# Reading a minibinder interface on an MSP domain-containing protein

The surface covered on this target, an MSP domain-containing protein, spans several strands and their neighboring loops and helical segments, mixing nonpolar side chains with polar and charged ones. A 93-residue minibinder lays two helices across it. All structures here are predictions, and each effect on binding is inferred by scoring the modelled interface, not measured.

Target sequence: MDIEDNDESETGFGAAGLLSRGNREDLPTLTLSAGMPLADSGEWKLKSGRYYEMEIEADGSQELALVGSGFFRAIWIDEIVIEGIEIRPMAIDSLEFDEAGTAEISFIAIKPGAYMLQVPGSSLQKIDITIE

Starting binder: SEIEEVASQIGTLKVALVKSFQQIEKWKKALAETKQKMADNPDMEGEEKEEDEKLLRKLAMSIVRYSQLAVDITEVIEEKSEELKKLIEEANQ

This is the structural model for those sequences.
Amino acid sequence: MDIEDNDESETGFGAAGLLSRGNREDLPTLTLSAGMPLADSGEWKLKSGRYYEMEIEADGSQELALVGSGFFRAIWIDEIVIEGIEIRPMAIDSLEFDEAGTAEISFIAIKPGAYMLQVPGSSLQKIDITIE
Amino acid sequence: SEIEEVASQIGTLKVALVKSFQQIEKWKKALAETKQKMADNPDMEGEEKEEDEKLLRKLAMSIVRYSQLAVDITEVIEEKSEELKKLIEEANQ
């Protein structure tokens, strides 16, 4: 097996180097469905410096967006994956699904504080997020 | 152990910090090149000028955002380093 890291010229650290299994966590899937909660829990607690993977699934029942510019500015986004495309954005403020689909966001939680992800205009389709 | 967890978080933050500085340097280079292009072409007009001005603003904003994120990362590393020190002291009691 070849473990050579193509990222070495960019960081000096390979993908297999500093990111241990113990410092990674899969978050509950966020569901974008008309009138339905985003997740079973309306509250997430994240640890600063921990690596997370968040999957967002839209069923296409309605055109829905997920906003959270305060939260998205408090994390270091490693990549966003949509249909096999890996996106390394400078920043995002929101995601919108016009149809059924999925997106996965991999990130490191950075700035301690209280944040929110929500469907715009919906007080019920939201998640309160604390980074500690 | 909690010690191992905090140490791993510090390591992960350091990777993010290095990657942030590398990206800032890439944007600074692109910014300098765009400024030089505009200085070399002072009579440039219309859509091309507007695109270069938009690019300058985007690069400047990206540099500012990632510089602030790098400050935040550094502050968190300092806090976690102190936490790690306390955890080690507690383990030795």
């Amino acid at each position: 097996m070849d473990i050579e890291d193509n990222d070495e010229s960019e960081t000096g650290f390979g993908a297999a180097g500093l990111l241990s299994r113990g410092n990674r966590e899969d978050l509950p899937t966020l569901t974008l469905s008309a009138g339905m909660p985003l997740a079973d829990s309306g509250e997430w607690k994240l640890k600063s410096g921990r690596y997370y993977e968040m999957e967002i699934e839209a069923d296409g029942s309605q055109e829905l967006a997920l906003v959270g510019s305060g939260f998205f500015r408090a994390i270091w986004i490693d990549e966003i994956v949509i249909e096999g495309i890996e996106i390394r954005p400078m920043a995002i403020d929101s995601l919108e699904f016009d149809e059924a689909g999925t997106a996965e966001i991999s990130f490191i939680a950075i700035k301690p504080g209280a944040y929110m992800l929500q469907v715009p205009g919906s007080s019920l389709q939201k998640i309160d997020i604390t980074i500690e | 152990s909690e010690i191992e967890e905090v140490a791993s978080q510090i390591g992960t933050l350091k990777v993010a910090l290095v990657k942030s500085f590398q990206q800032i340097e890439k944007w600074k280079k692109a910014l300098a090149e765009t400024k030089q292009k505009m200085a070399d072409n002072p009579d440039m007009e219309g859509e091309e000028k507007e695109e270069d001005e938009k690019l300058l603003r985007k690069l400047a904003m990206s540099i500012v955002r990632y510089s602030q994120l790098a400050v935040d990362i550094t502050e968190v590393i300092e806090e976690k380093s102190e936490e790690l020190k306390k955890l080690i002291e507690e383990a030795n009691q």

Initially, the binder's first helix runs past target Asn23, Gly49 and Trp76, while its second meets target Met90, Ile110 and Lys111. Substitutions always refer to the binder. Each design is built on and compared with the baseline, the best design so far, beginning with the starting binder.

## W27F + R65I

What happens when Trp27 becomes phenylalanine and Arg65 isoleucine? The score is essentially unchanged, so the baseline stays. Either ring at position 27 of the first helix rests against target Met90. On the second helix, Ile65 touches target Arg73 without arginine's like charge but gives up target Ala91, possibly an even trade.

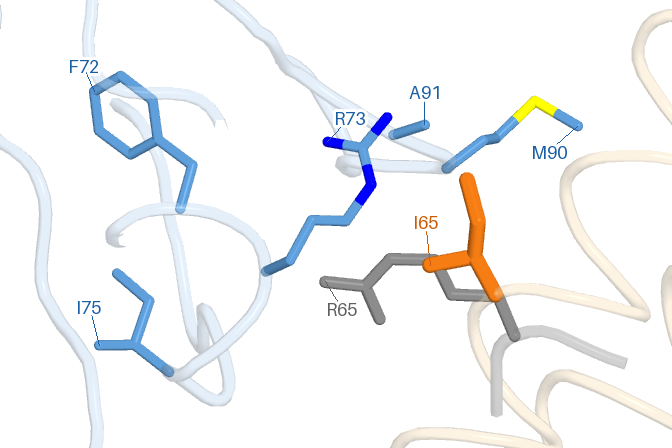
R65I, with the old side chain gray, the new one orange, and target residues including Arg73 and Ala91 blue. These views use one predicted model apiece and draw its polar contacts as dashes; some don't hold up in repeat predictions, and the text doesn't count them.

## Q9L + V76F

How does the binder fare with leucine at 9 and phenylalanine at 76? It is far inferior by the score. Gln9 and Val76, one on each helix, normally meet target Gly49 and Pro112, respectively. The variant cannot be placed reliably on the target, so its contacts offer no explanation.

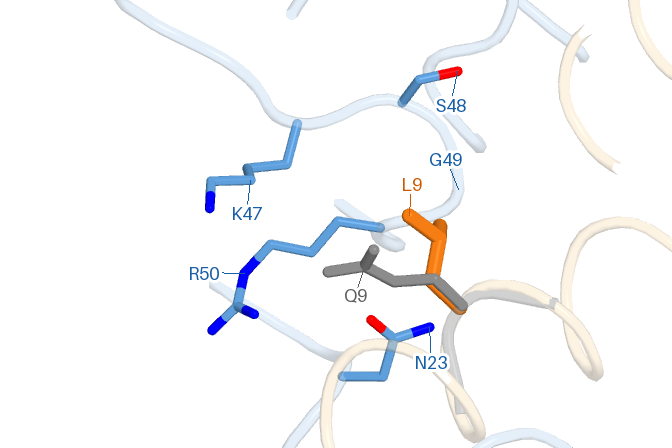
Q9L, overlaid on the earlier pose, near target Asn23, Lys47 and Gly49.

## A16P + L69F

What follows from proline at 16 and phenylalanine at 69? The pair is predicted to destabilize the complex greatly. Ala16 and Leu69 both lie against target Trp76. Pro16 keeps that contact, but Phe69 retains only target Ile110, and binder Ser20 loses its hydrogen bond to the tryptophan. Proline may distort the first helix, or the new ring may fit poorly.

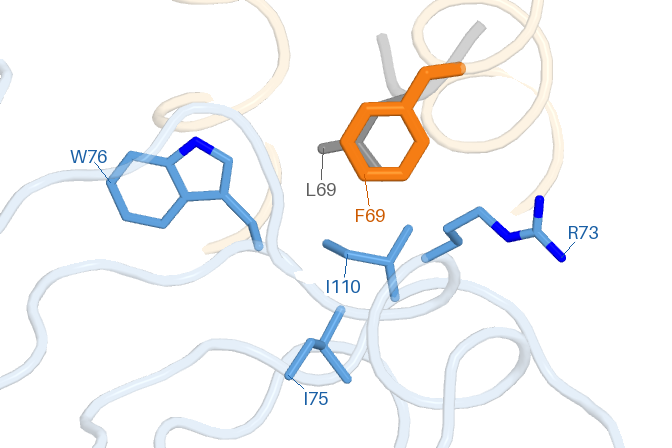
L69F beside target Arg73, Ile75, Trp76 and Ile110.

## T12M + S20T

Do methionine at 12 and threonine at 20 make a difference? Yes, this design is superior by the score and becomes the baseline. Thr12 touches target Leu19 and Ile108 and hydrogen-bonds to target Asn23. Met12 gives up that bond and nestles among target Phe13, Leu18, Leu19, Asn23 and Tyr51. Thr20 preserves serine's hydrogen bond to target Trp76. A long, flexible, nonpolar side chain plausibly suits the largely hydrophobic surroundings of position 12, although neither substitution is tested alone.

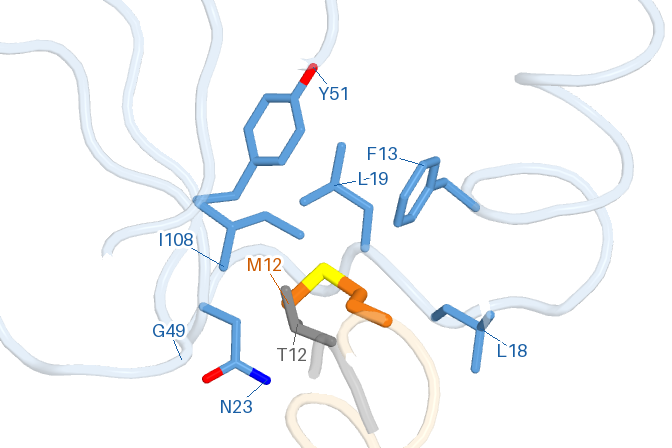
T12M among target Phe13, Leu18, Leu19, Asn23 and Tyr51.

## Q9S + A16F

What if Gln9 shrinks to serine while Ala16 grows to phenylalanine? Strong destabilization is predicted. Ser9 keeps target Gly49 but loses glutamine's hydrogen bond to target Asn23. Phe16 reaches beyond target Trp76 to Tyr51, Asp78 and Ile108, yet lacks alanine's backbone hydrogen bond to the tryptophan. The ring may prevent the helix from seating closely, so extra contacts need not mean a better fit.

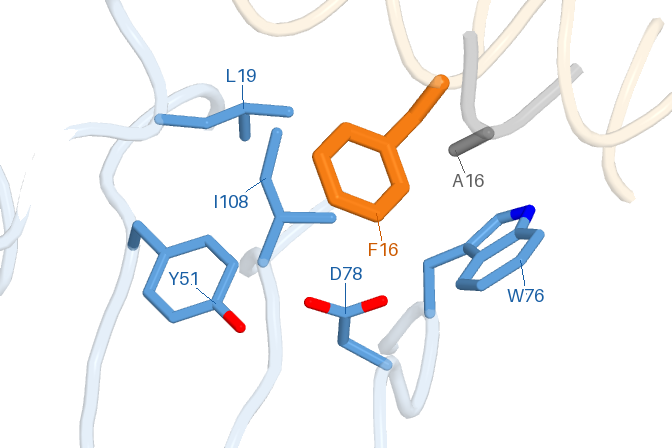
A16F with target Tyr51, Trp76, Asp78 and Ile108.

## M12I + R65K

How do isoleucine at 12 and lysine at 65 compare with their chemical relatives? Together they are inferior by the score. Ile12 touches target Leu18, Gly49 and Ile108, missing methionine's partners Leu19 and Tyr51, perhaps because it is shorter and branched. In this baseline, Arg65 forms a salt bridge with target Asp93 and a hydrogen bond to the target Ile92 backbone. Lys65 keeps the charge but finds no lasting partner.

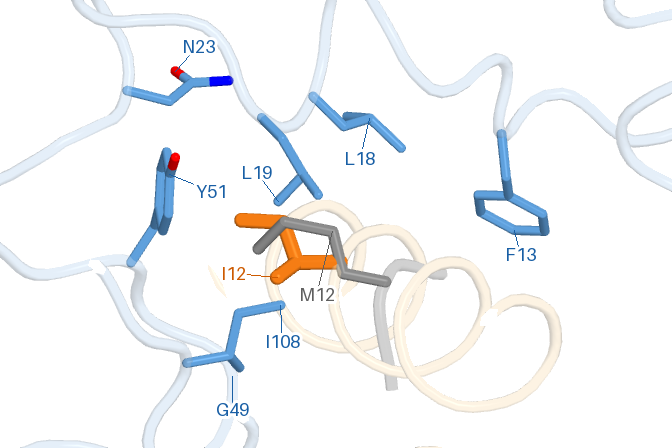
M12I amid target Leu18, Leu19, Gly49, Tyr51 and Ile108.

## S8L + V76Y

What comes of leucine at 8 and tyrosine at 76? By the score, the design is far inferior. Ser8 hydrogen-bonds to target Asn23 in the baseline, and Val76 leans on target Ile110. No dependable arrangement emerges for the variant. Both designs with an aromatic residue at 76 share this problem, hinting at limited room, though each carries another substitution.

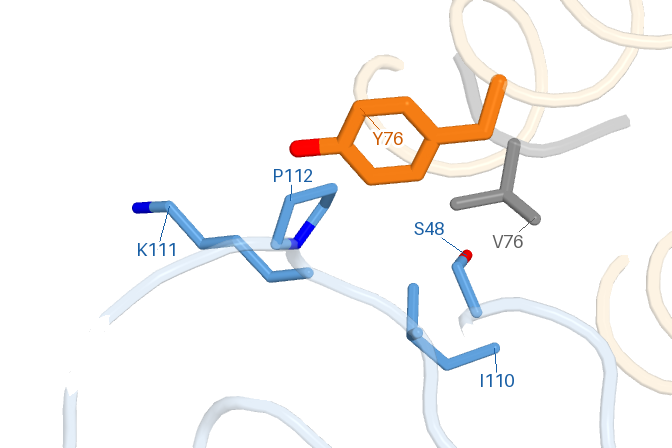
V76Y with target Ser48, Ile110, Lys111 and Pro112.

## S8Y + D72Y

Suppose tyrosine replaces both Ser8 and Asp72: what is the effect? It is predicted to destabilize the complex severely. Tyr8 has no consistent contact to replace serine's bond to target Asn23. On the second helix, Asp72's salt bridge with target Lys111 disappears. The binder adopts a different pose, with Tyr72 against target Ile75, Trp76 and Ile110, suggesting that the charge pair helps orient it.

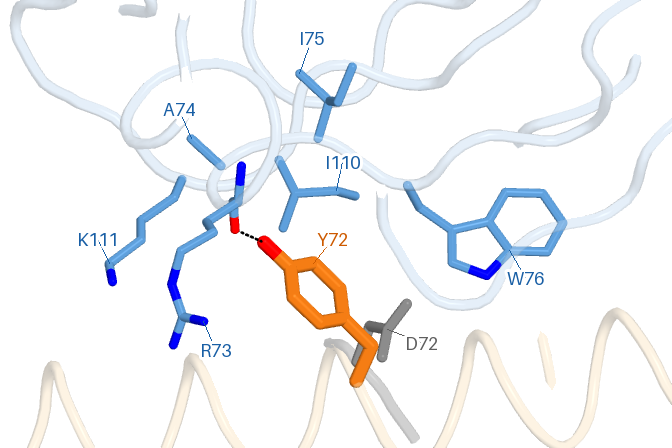
D72Y, with the old binder overlaid on the new pose, near target Trp76, Ile110 and Lys111.

## Y66R + L69D

How does the second helix respond to arginine at 66 and aspartate at 69? The result is inferior by the score. Arg66 still touches target Met90 but lacks tyrosine's hydrogen bonds to the target backbone at Pro89 and Ala91. Asp69 loses leucine's contact with target Trp76, and the binder shifts. A carboxylate is probably a poor partner for that aromatic surface.

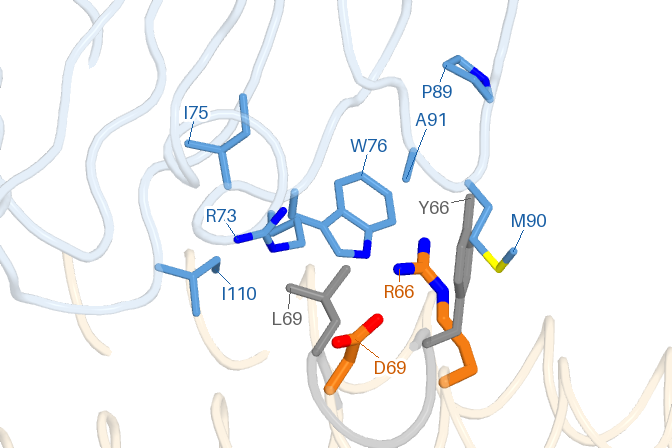
Y66R + L69D facing target Trp76, Pro89, Met90 and Ala91.

## S8G + M12T

What if threonine returns to 12, alongside glycine at 8? The prediction is a destabilized complex. Thr12 recovers its hydrogen bond to target Asn23 but surrenders methionine's packing with target Leu18, Leu19 and Tyr51. Gly8 only grazes that asparagine and may loosen the helix. Packing at 12 seems more valuable than the polar bond, though glycine clouds the comparison.

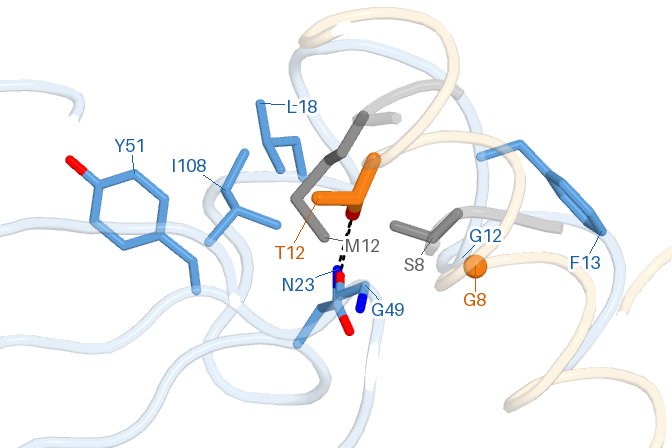
S8G + M12T near target Leu18, Asn23, Gly49 and Tyr51.

## Q23V + D72W

Where do valine at 23 and tryptophan at 72 leave the design? It is inferior to the baseline by the score. Val23 loses glutamine's contact with target Met90. Trp72 spreads over target Ala74, Ile75, Trp76, Ile110 and Lys111 but cannot form aspartate's salt bridge. As with tyrosine here, the pose changes, which could reflect added bulk or lost charge.

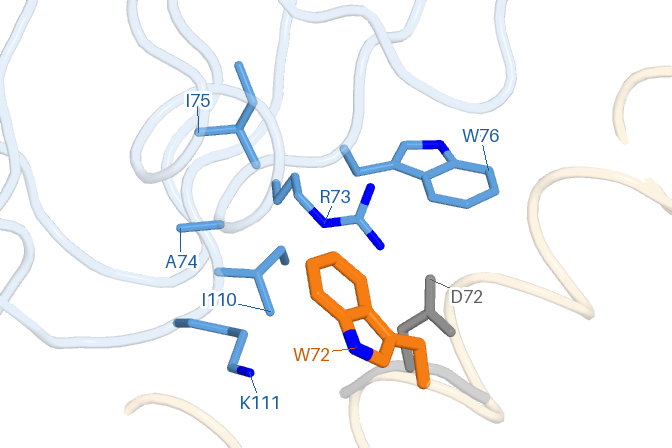
D72W, with the old binder superimposed on the new pose, beside target Trp76, Ile110 and Lys111.

## S8N + R65Q

Do asparagine at 8 and glutamine at 65 alter the picture? Predicted stability is about the same, and the baseline is retained. Asn8 merely brushes target Leu18 and Asn23, and Gln65 skims target Arg73. Serine's hydrogen bond and arginine's salt bridge with target Asp93 both vanish, so neither appears essential.

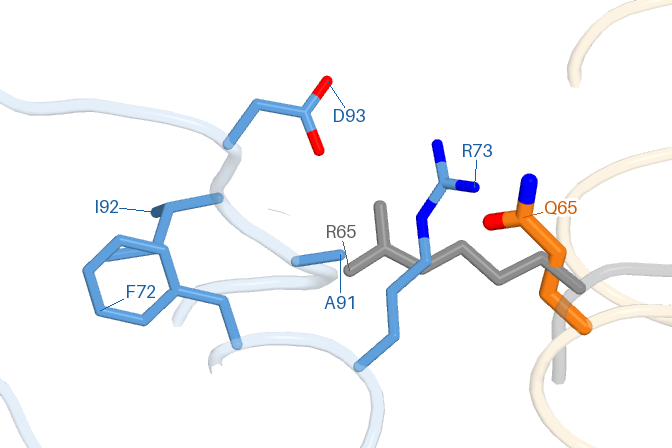
R65Q near target Arg73, Ile92 and Asp93.

## M12N + R65Y

What results from asparagine at 12 with tyrosine at 65? These substitutions are predicted to destabilize the complex. Asn12 touches target Leu19 and Ile108 and hydrogen-bonds to the target Gly49 backbone, but loses target Leu18 and Tyr51. Tyr65 rests on target Arg73 without arginine's polar bonds. Since those bonds seem dispensable, reduced nonpolar packing at 12 is the likelier cause.

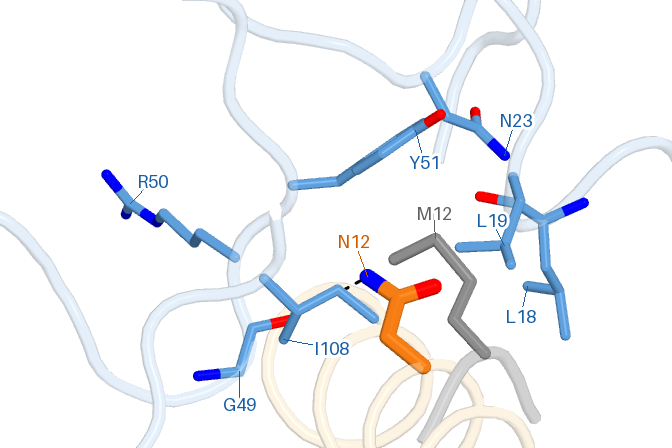
M12N among target Leu18, Leu19, Gly49, Tyr51 and Ile108.

## D43G + A70K

Does it matter if Asp43 in a loop becomes glycine and Ala70 in the second helix becomes lysine? The pair is predicted to stabilize the complex and is carried forward into the baseline. Neither position has a persistent target contact, before or after. Elsewhere, Gln9 gains target Lys47 and Val15 gains target Ala15 and Leu18, while Met12 and Val15 release target Phe13 and Ser8 loses its bond to target Asn23. An indirect effect on shape or charge is possible, but the contacts do not establish a cause.

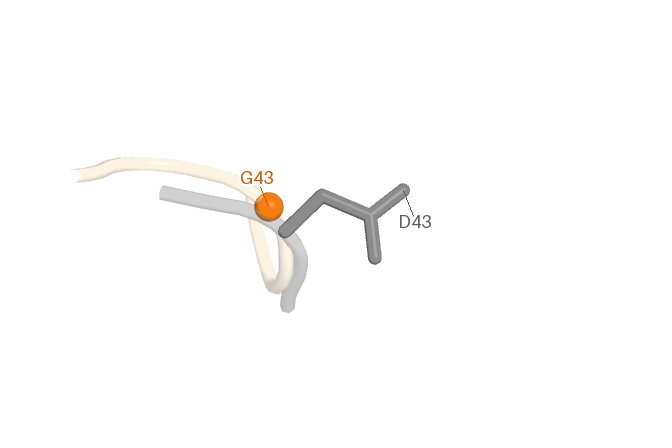
D43G, with the old binder overlaid on the new pose and no target residue near enough to draw.

## K19R + R65E

How do arginine at 19 and glutamate at 65 perform? The score rates this design inferior. Arg19 lies against target Trp76 just as lysine does. Glu65 scarcely reaches target Arg73 and forfeits arginine's bonds to target Asp93 and the backbone of target Phe72 and Ile92. Because neutral glutamine is tolerated on an earlier baseline, repulsion from the target's aspartate is a plausible explanation.

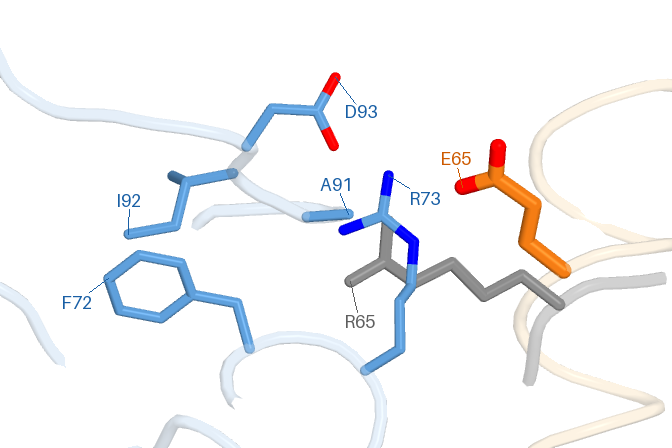
R65E beside target Phe72, Arg73, Ile92 and Asp93.

## K19G + K49R

What happens with glycine at 19 and arginine at 49? The design is roughly level by the score and is not adopted. Gly19 retains little of lysine's contact with target Trp76, while binder position 49, in the second helix, has no regular target partner either way. The Lys19 side chain apparently contributes little.

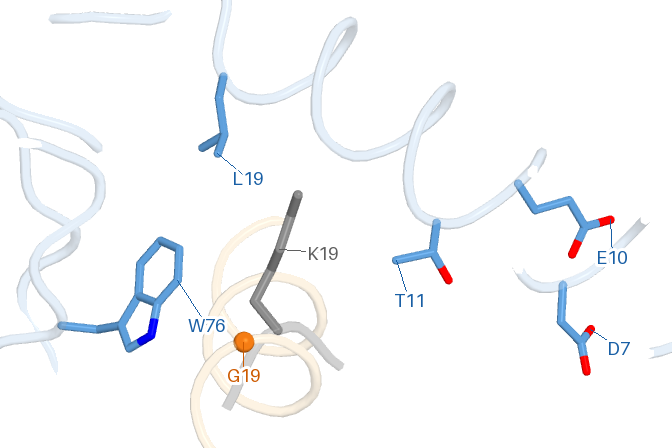
K19G with target Glu10, Thr11, Leu19 and Trp76.

## G11D + I73H

What is the effect of aspartate at 11 and histidine at 73? A large destabilization is predicted. Gly11 lightly touches target Leu18, whereas Asp11 makes no sustained contact, and nearby Val15 loses target Ala15 and Leu19. His73 still meets target Ile110, as isoleucine does. Added polarity beside hydrophobic surfaces may be costly at either position.

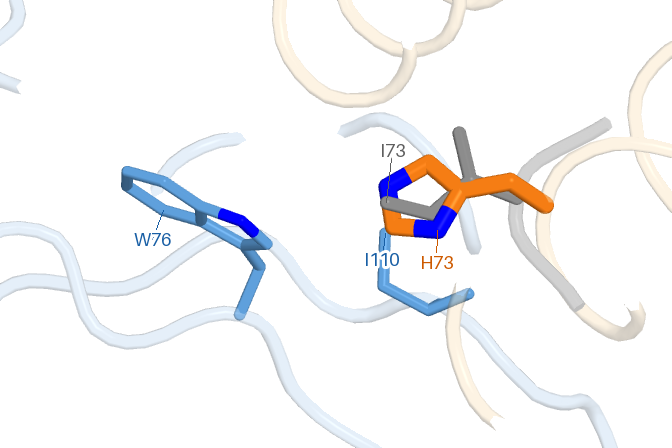
I73H next to target Trp76 and Ile110.

## M12S + A16V

How does serine at 12 combine with valine at 16? The design is far inferior by the score. Ser12 hydrogen-bonds to target Asn23 and the target Gly49 backbone, abandoning methionine's packing with target Leu18, Tyr51 and Ile108. Val16 remains against target Trp76. Polar bonds again seem a poor exchange at 12, and valine's branching may add crowding at 16.

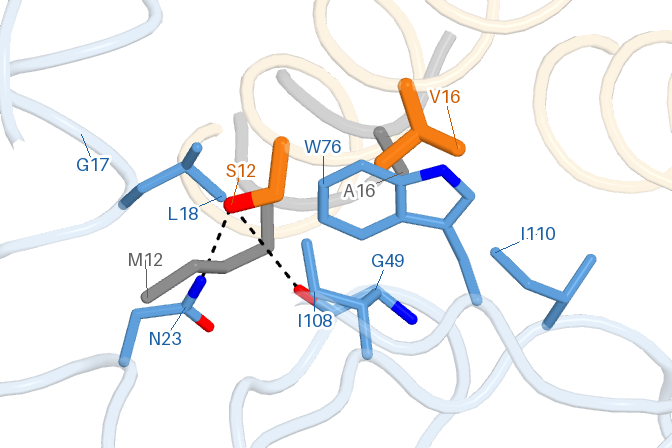
M12S + A16V near target Leu18, Asn23, Gly49, Trp76 and Ile108.

## What the predictions favor

The best design overall carries T12M + S20T + D43G + A70K and is superior to the starting binder by the score, with a confidently predicted interface.

Final binder: SEIEEVASQIGMLKVALVKTFQQIEKWKKALAETKQKMADNPGMEGEEKEEDEKLLRKLAMSIVRYSQLKVDITEVIEEKSEELKKLIEEANQ

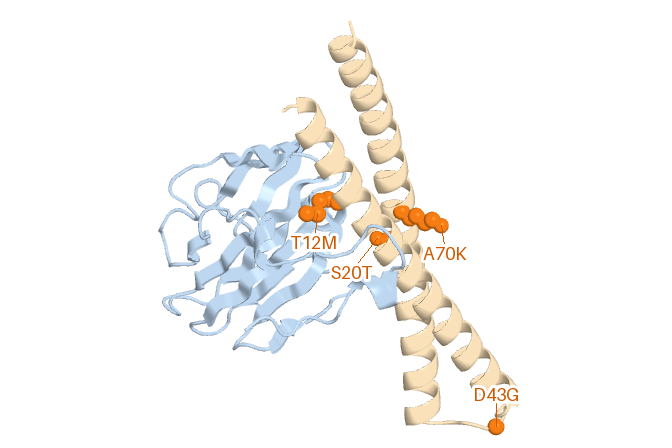
The final complex, with the target pale blue, the binder pale orange and side chains that differ from the start as orange spheres.

On the first helix, the predictions favor a long, flexible, nonpolar side chain at 12, reaching target Leu18, Tyr51 and Ile108. Every design that replaces Met12 is inferior. They also favor small alanine at 16 against target Trp76, over proline, valine or phenylalanine.

On the second helix, they favor aliphatic Leu69 and Ile73 over the target's Trp76 and Ile110 patch, Tyr66 bonding to the backbone around target Met90, and Asp72 paired with target Lys111. Position 65 accepts arginine or some neutral residues, and position 19 seems permissive. Gly43 and Lys70 are favored together without steady contacts of their own.

The modelled results argue against aromatic residues at 72 or 76, acidic ones at 11, 65 or 69, and histidine at 73. Because substitutions come in pairs throughout, each single-position preference remains an inference.